# Fitting a minibinder to a predicted ester cyclase

A leucine set in a loop, just ahead of a glycine and an arginine, marks the binding site on this target, a predicted ester cyclase from Halobacteria. The sequence may represent only one domain of the protein.

Target sequence: MIIPENERLVRDFVADVLNDKRYDAITEYCHEDVVMHRPGDVDEVGLDAYIEHYRHLHRAFPDFHATIEDALADGDRVGLRLALTGTHEGELLGRAPTGTSVSFSAQIIYRLSDGRIAEEWHESDRLGLLRQLSAL

The starting minibinder, 77 residues long: NKEKKKELKAFLAMLKQMLQQLEAKLKALEAAADEDGGGSEEIQAKIKRVREDIEIVKKFIKEPEEKLQQEDDEDHQ

The predicted pose of the binder on its target:
Amino acid sequence: MIIPENERLVRDFVADVLNDKRYDAITEYCHEDVVMHRPGDVDEVGLDAYIEHYRHLHRAFPDFHATIEDALADGDRVGLRLALTGTHEGELLGRAPTGTSVSFSAQIIYRLSDGRIAEEWHESDRLGLLRQLSAL
Amino acid sequence: NKEKKKELKAFLAMLKQMLQQLEAKLKALEAAADEDGGGSEEIQAKIKRVREDIEIVKKFIKEPEEKLQQEDDEDHQ
Repeated sequence: MIIPENERLVRDFVADVLNDKRYDAITEYCHEDVVMHRPGDVDEVGLDAYIEHYRHLHRAFPDFHATIEDALADGDRVGLRLALTGTHEGELLGRAPTGTSVSFSAQIIYRLSDGRIAEEWHESDRLGLLRQLSAL
Repeated sequence: NKEKKKELKAFLAMLKQMLQQLEAKLKALEAAADEDGGGSEEIQAKIKRVREDIEIVKKFIKEPEEKLQQEDDEDHQ
């Protein structure tokens, strides 16, 4: 099966960074000025912010795993539909760990430039996550 | 500490926005129920769910607000 080059790059990024927690790889996948957009939040810019985002995520969920359920590529854009899982074992969202296993979805659009990630737009089921964390 | 505080403020703002959207949804559902003479069983189930979600979100707002107040007090010497 032939996968578009930009899609392959983003799939490798998910595997190396989100799943394998290779934060040093972020400097290889992303532009120095990479921008992370999240609804309701101030945009975060730069490699250090991107690294700290995933470091905090993986501290809260050491077994965090992202499964790619759909991927679409068109021009300089790659869109992913993700299934996310983890066990809440570190501080998250102002709360001490609960030990709860969670499962929720996310959708991310990546824009690539010169073979590197330049921007991402992230949406996730935040209410679903909060419901699961509040069950105990 | 400044970066952690900034992240907590952004998270709190997102939660408050979510709360406003849920409260608006509840108001609309209650209005629909009133026009339908107390509403269908489906409308009442939706109202119950939205009220539960509101309480969940309020619960998550409380602790970050307390932490931010504590850190603001520590920043003023």

Every structure and outcome here was computed, and none was measured in an assay.

The binder initially laid two helices across the site. In the first, Phe11 met the target's loop leucine, Leu93, while Met14 and Met18 rested on target Arg126. In the second, Ile56 and Phe60 covered target Leu130. Each trial made several replacements in the working design, the best binder up to that point, and was compared with it. Replaced residues always belong to the binder, and their contact partners to the target.

## The acidic edge of the site

Trial 1 combined E7I and P64V. Glu7, in the first helix, sat near the like charge of target Glu44, and Pro64, in the second, grazed Leu93. Carrying both, the binder was predicted to bind better, and it became the working design. Ile7 settled against target His56 and binder Met18 reached Leu130, although binder Lys67 lost its salt bridge to Glu91. Val64 made no steady contact. Relief of charge repulsion may have helped, as may removing a proline from a helix.

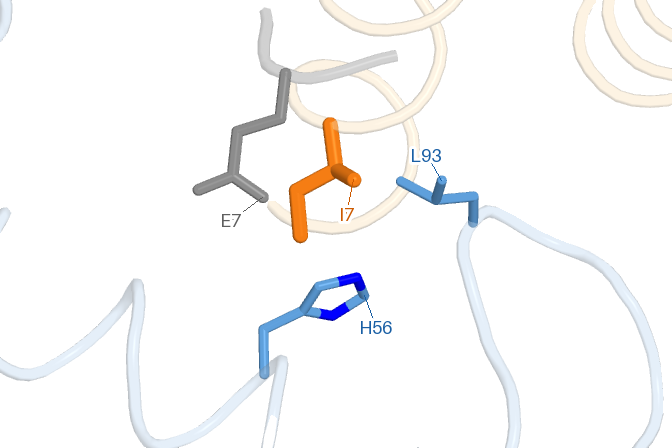
E7I near target His56 and Leu93, with the old side chain gray, the new one orange and target residues blue. These views use one predicted model apiece and draw its polar contacts as dashes; the text counts only contacts that most of the models share.

Trial 2 made A13R, R49Q and E71L. Ala13 brushed target Gly40, Arg49 in the second helix faced the like charge of Arg131, and Glu71 had no steady partner. Predicted affinity improved, and all three were carried forward. Arg13 formed a salt bridge with target Asp41, Gln49 only skimmed Arg131, and Leu71 stayed out of contact. Adding an attraction while removing a repulsion probably explains the gain.

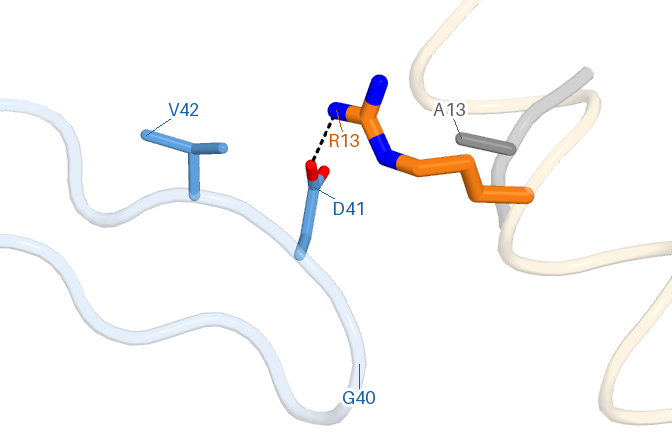
A13R beside target Gly40, Asp41 and Val42.

## The second helix, between Arg95 and Arg131

Trial 3 paired Q49D, at the glutamine skimming target Arg131, with E63K, at a glutamate salt-bridged to Arg95. Against the working design, the pair was predicted to leave a far poorer binder. No reliable binding arrangement emerged, so new contacts could not be read. Lys63 may have been repelled by Arg95, though the aspartate's share is unknown.

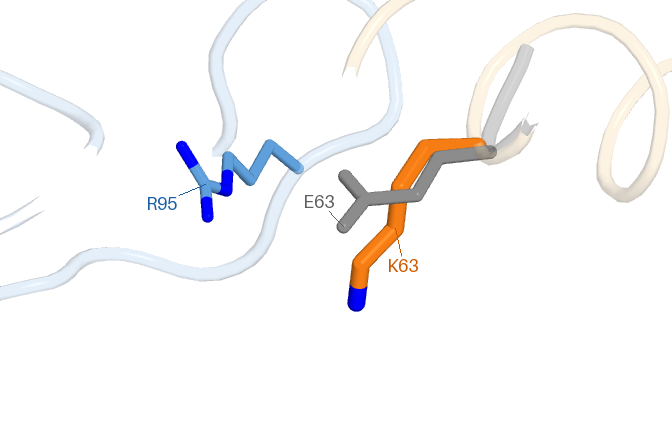
E63K near target Arg95, laid onto the earlier design's pose.

Trial 4 tested Q49H and F60L. Gln49 lay at the fringe by target Arg131, while Phe60 pressed against Arg95 and Leu130. The variant lost much of its predicted affinity and could not be placed with confidence. Leucine is hydrophobic too, but it may lack the broad, flat face needed to cover both residues.

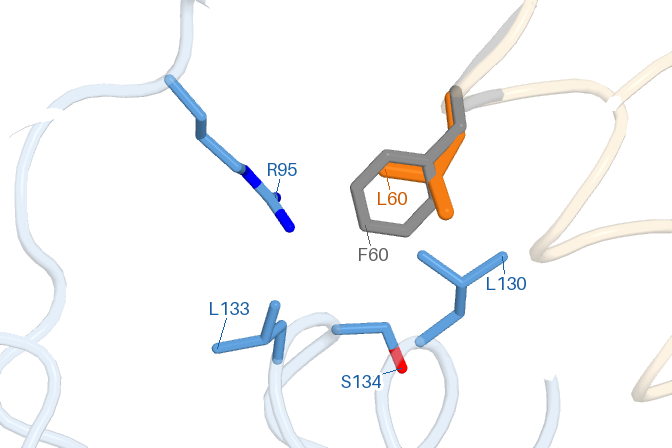
F60L among target Arg95, Leu130, Leu133 and Ser134, superimposed on the earlier pose.

Trial 5 made A10E, R13K, I56R and F60M. Ala10 grazed target Asp41, with which Arg13 paired. Ile56 lay against Leu130, Arg131 and Ser134, and Phe60 against Arg95 and Leu130. Here predicted binding fell steeply, and the binder's position became uncertain. Glu10 near an aspartate and Arg56 near an arginine could both have been repelled, while Met60 gave up the aromatic ring.

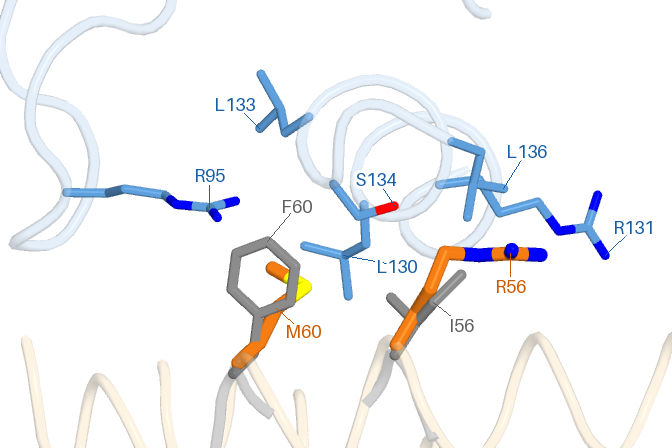
I56R and F60M near target Arg95, Leu130, Arg131 and Ser134, overlaid on the earlier pose.

## The leucines at the center

Trial 6 brought I7V, F11Y, R13H and E63Q. Ile7 now just reached target Leu93, Phe11 rested on Leu93 and Leu130, and Arg13 and Glu63 formed salt bridges with Asp41 and Arg95. Carrying these, the binder was expected to bind far worse, and it had no dependable pose. Giving up both charge pairs is one possible cause, but the effects could not be separated.

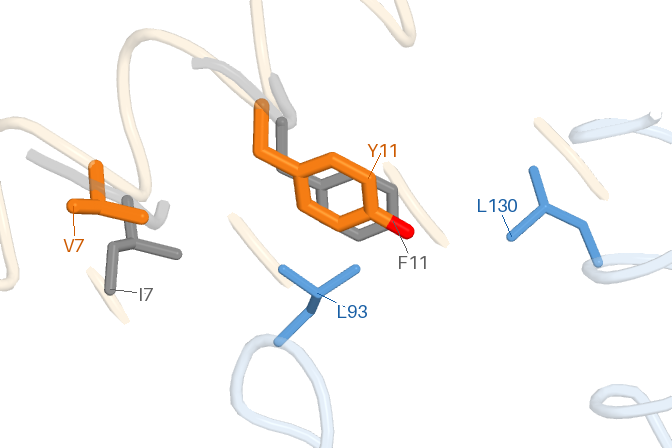
F11Y and I7V by target Leu93 and Leu130, laid onto the earlier pose.

Trial 7 tested M18F and L22I in the first helix. Met18 lay across target Arg126, Leu127 and Leu130, and Leu22 brushed Leu127. Predicted affinity was severely compromised, with no trustworthy arrangement to inspect. A rigid ring may not fit where flexible methionine did, and isoleucine suits a helix somewhat less than leucine.

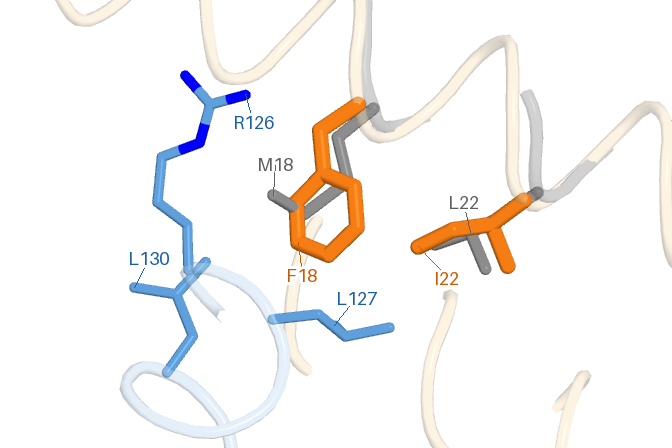
M18F and L22I against target Arg126, Leu127 and Leu130, superimposed on the earlier pose.

Trial 8 combined L22R, Q49H and D53S. Leu22 and Gln49 lightly touched target Leu127 and Arg131 respectively, while Asp53, in the second helix, leaned on Leu127 and paired with Arg131. The set was predicted to leave a much poorer binder than the working design. Its placement was unresolved, but serine could not preserve the salt bridge, and Arg22 may have been unwelcome beside a leucine.

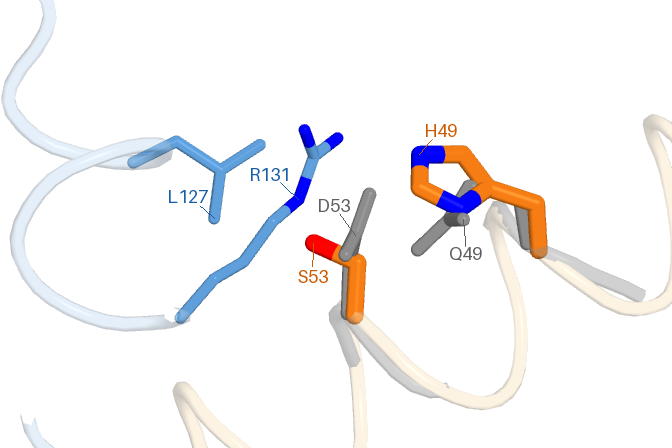
Q49H and D53S near target Leu127 and Arg131, overlaid on the earlier pose.

Trial 9 made L15Q, Q49R, K59E and F60L. Leu15 grazed target Leu130 and Gln49 grazed Arg131. Lys59 sat near the like charge of Arg95, and Phe60 covered Arg95 and Leu130. This variant lost predicted affinity heavily and found no convincing pose. Any benefit from Glu59 was probably outweighed by thinner hydrophobic cover over Leu130 or renewed repulsion at position 49.

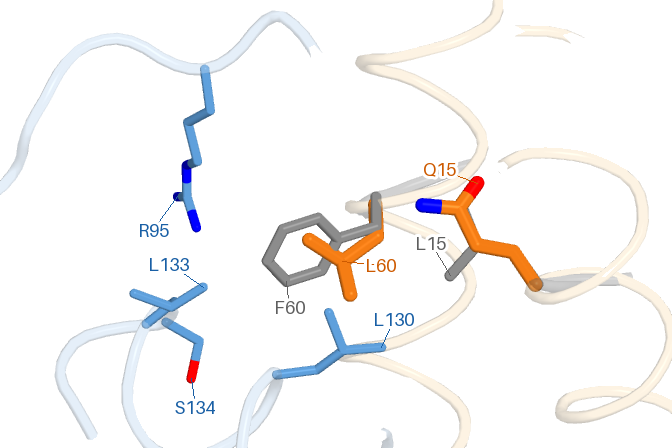
F60L and L15Q around target Arg95, Leu130 and Leu133, laid onto the earlier pose.

## The first helix, from Glu52 to Arg126

Trial 10 introduced K6R, A10K, F11E and M14W. Lys6 and Ala10 barely reached target Glu44 and Asp41 respectively. Phe11 rested on Leu93 and Leu130, and Met14 on Arg126. Here predicted binding rose sharply, and all four entered the working design.

Arg6 formed a salt bridge with target Glu52, and Lys10 with Glu44. Glu11 hydrogen-bonded to His56 and the backbone of Leu93 while still lying against that leucine. Trp14 spanned Leu93, Arg126 and Leu130, and binder Leu15 and Phe60 also closed onto Leu93. The helix apparently gained polar anchors without sacrificing hydrophobic cover.

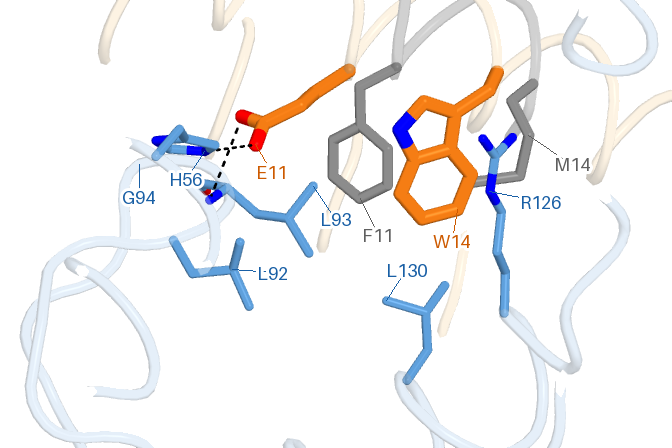
F11E and M14W among target His56, Leu93, Arg126 and Leu130.

Trial 11 paired W14M with E63Q. Trp14 lay over target Leu93, Arg126 and Leu130, and Glu63 was salt-bridged to Arg95. Carrying both, the binder was predicted to bind about as well as the working design, which was retained. Met14 kept only Arg126, and Gln63 merely brushed the loop. Unless the effects cancelled, neither the tryptophan nor that salt bridge was essential, which suggests that the preceding gain owed much to positions 6, 10 or 11.

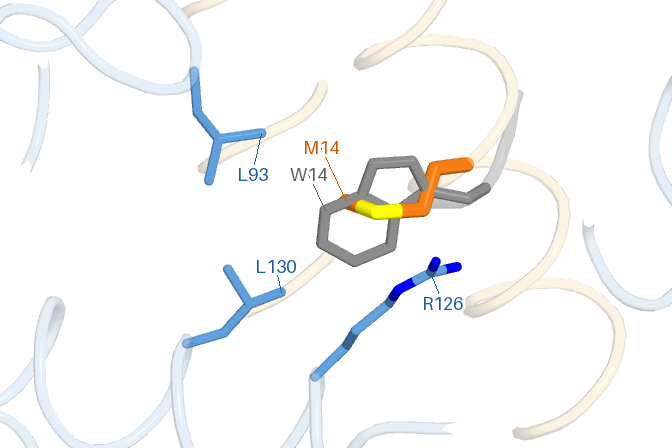
W14M beside target Leu93, Arg126 and Leu130.

Trial 12 made I7L, E11S, Q49M and K67M. Ile7 rested on target His56, and Glu11 hydrogen-bonded to His56 and the Leu93 backbone. Gln49 skimmed Arg131, and Lys67 skimmed Glu91 and Gly94. Predicted affinity declined. Leu7 kept the His56 contact, Met67 settled on Gly94, and Met49 had no steady partner. Ser11 was probably too short for the glutamate's hydrogen bonds, and binder Leu15 also slipped off Leu93 and Leu130.

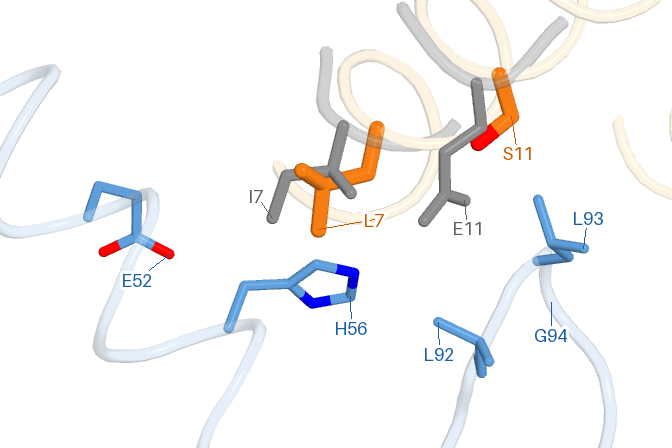
E11S and I7L near target Glu52, His56 and Leu93.

Trial 13 tested R6P, R13Y, D53E and K67Y. Arg6, Arg13 and Asp53 formed salt bridges with target Glu52, Asp41 and Arg131 respectively, while Lys67 grazed Glu91 and Gly94. Against the working design, the result was predicted to be a far poorer binder. Glu53 preserved its bridge and Tyr67 hydrogen-bonded to Glu91, but Pro6 had no steady contact and Tyr13 lay on Val42. Losing the arginines' charge pairs probably hurt, and proline may also have disturbed the helix.

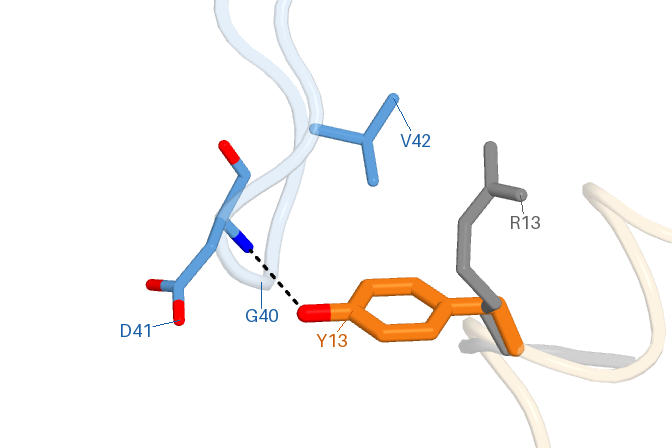
R13Y beside target Gly40, Asp41 and Val42.

## Around the loop from Glu91 to Arg95

Trial 14 combined R6F, Q49D, K59M and F60Q. Arg6 paired with target Glu52, Gln49 brushed Arg131, Lys59 was near Arg95, and Phe60 covered Leu93, Arg95 and Leu130. The variant lost a great deal of predicted affinity. Phe6 lay on Val42, while Asp49 and Met59 had no steady partners. Gln60 hydrogen-bonded to Arg95 and the Leu93 backbone, but binder Glu11 traded its hydrogen bonds for a salt bridge with Arg126. The new polar contacts apparently could not make up for the lost ring and anchors.

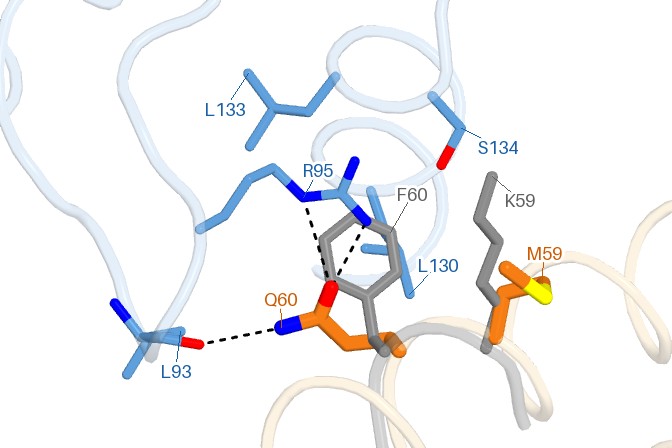
F60Q and K59M near target Leu93, Arg95 and Leu130.

Trial 15 made E63G and K67R in the second helix. Glu63 paired with target Arg95, and Lys67 only skirted Glu91 and Gly94. Here predicted binding rose, and both replacements were kept. Gly63 made no steady contact, whereas Arg67 formed a salt bridge with Glu91 and lay against Gly94. Arginine's reach and flat, charged tip may suit this loop, though the contacts do not reveal whether the glycine helped.

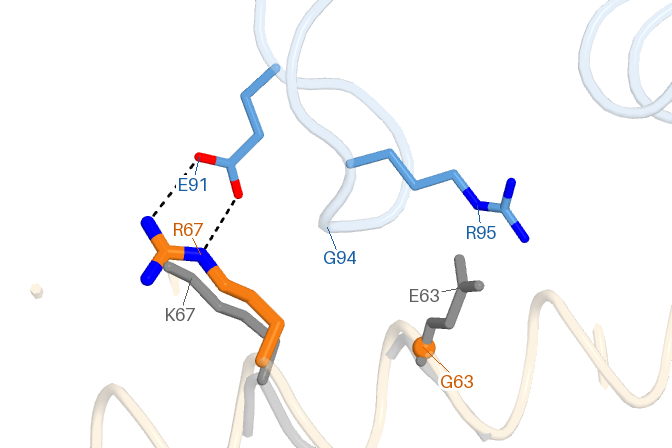
K67R and E63G by target Glu91, Gly94 and Arg95.

Trial 16 restored the starting residues with K10A and E11F. Lys10 bridged to target Glu44 and Glu52, and Glu11 hydrogen-bonded to His56 and the Leu93 backbone. Carrying the pair, the binder was predicted to bind far worse. Ala10 had no steady contact and Phe11 returned to Leu93 and Leu130. The pose shifted, breaking salt bridges from binder Arg6 to Glu52 and binder Glu3 to Arg59. Together, Lys10 and Glu11 appear to have held the helix in position.

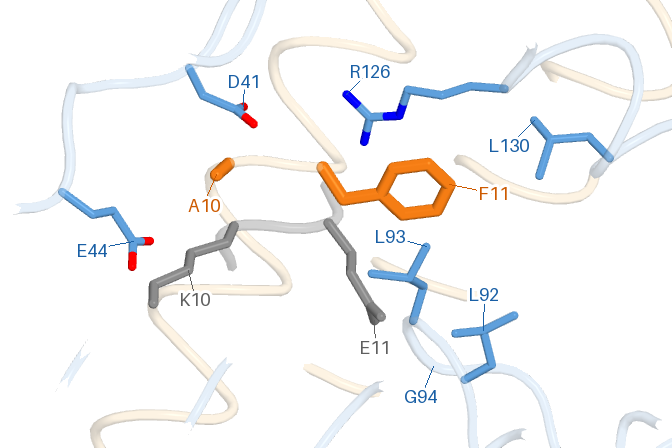
E11F and K10A among target Asp41, Glu44, Leu93 and Leu130.

## The interface as a whole

The best design came from trial 15 and also carried the replacements of trials 1, 2 and 10. It was predicted to bind far better than the start, with a confidently modelled interface.

Final sequence: NKEKKRILKKELRWLKQMLQQLEAKLKALEAAADEDGGGSEEIQAKIKQVREDIEIVKKFIKGVEERLQQLDDEDHQ

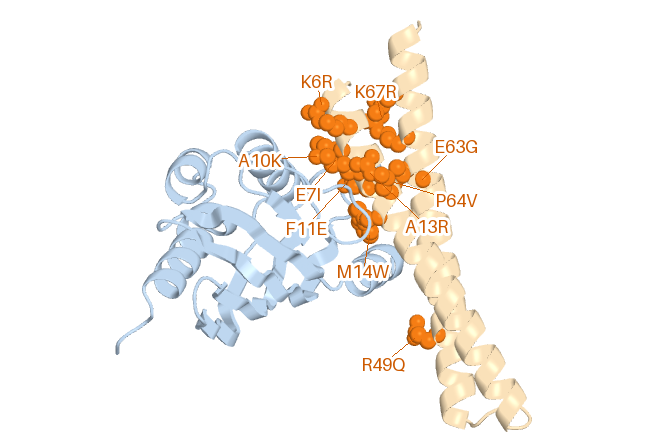
The final complex, with the target pale blue, the binder pale orange and side chains that differ from the start as orange spheres.

The predictions favor a hydrophobic center with matched charges around it, although no replacement was tested alone. Over the target's leucines, they favor the binder's aromatic Phe60, flexible Met18, and aliphatic Leu15 and Ile56. Position 14 appeared to accept tryptophan or methionine.

Along the first helix, the predictions favor positive side chains at binder positions 6, 10 and 13, facing target Glu52, Glu44 and Asp41. Ile7 rests on His56, and glutamate at position 11 reaches both His56 and the Leu93 backbone. On the second helix, they favor an acid at 53 for target Arg131 and arginine at 67 for Glu91, while the acid at 63 seemed dispensable.

The changes to avoid, by these predictions, are replacing the binder's Phe60, stripping the polar anchors from its first helix, and setting like charges against the target's acidic edge or its arginines.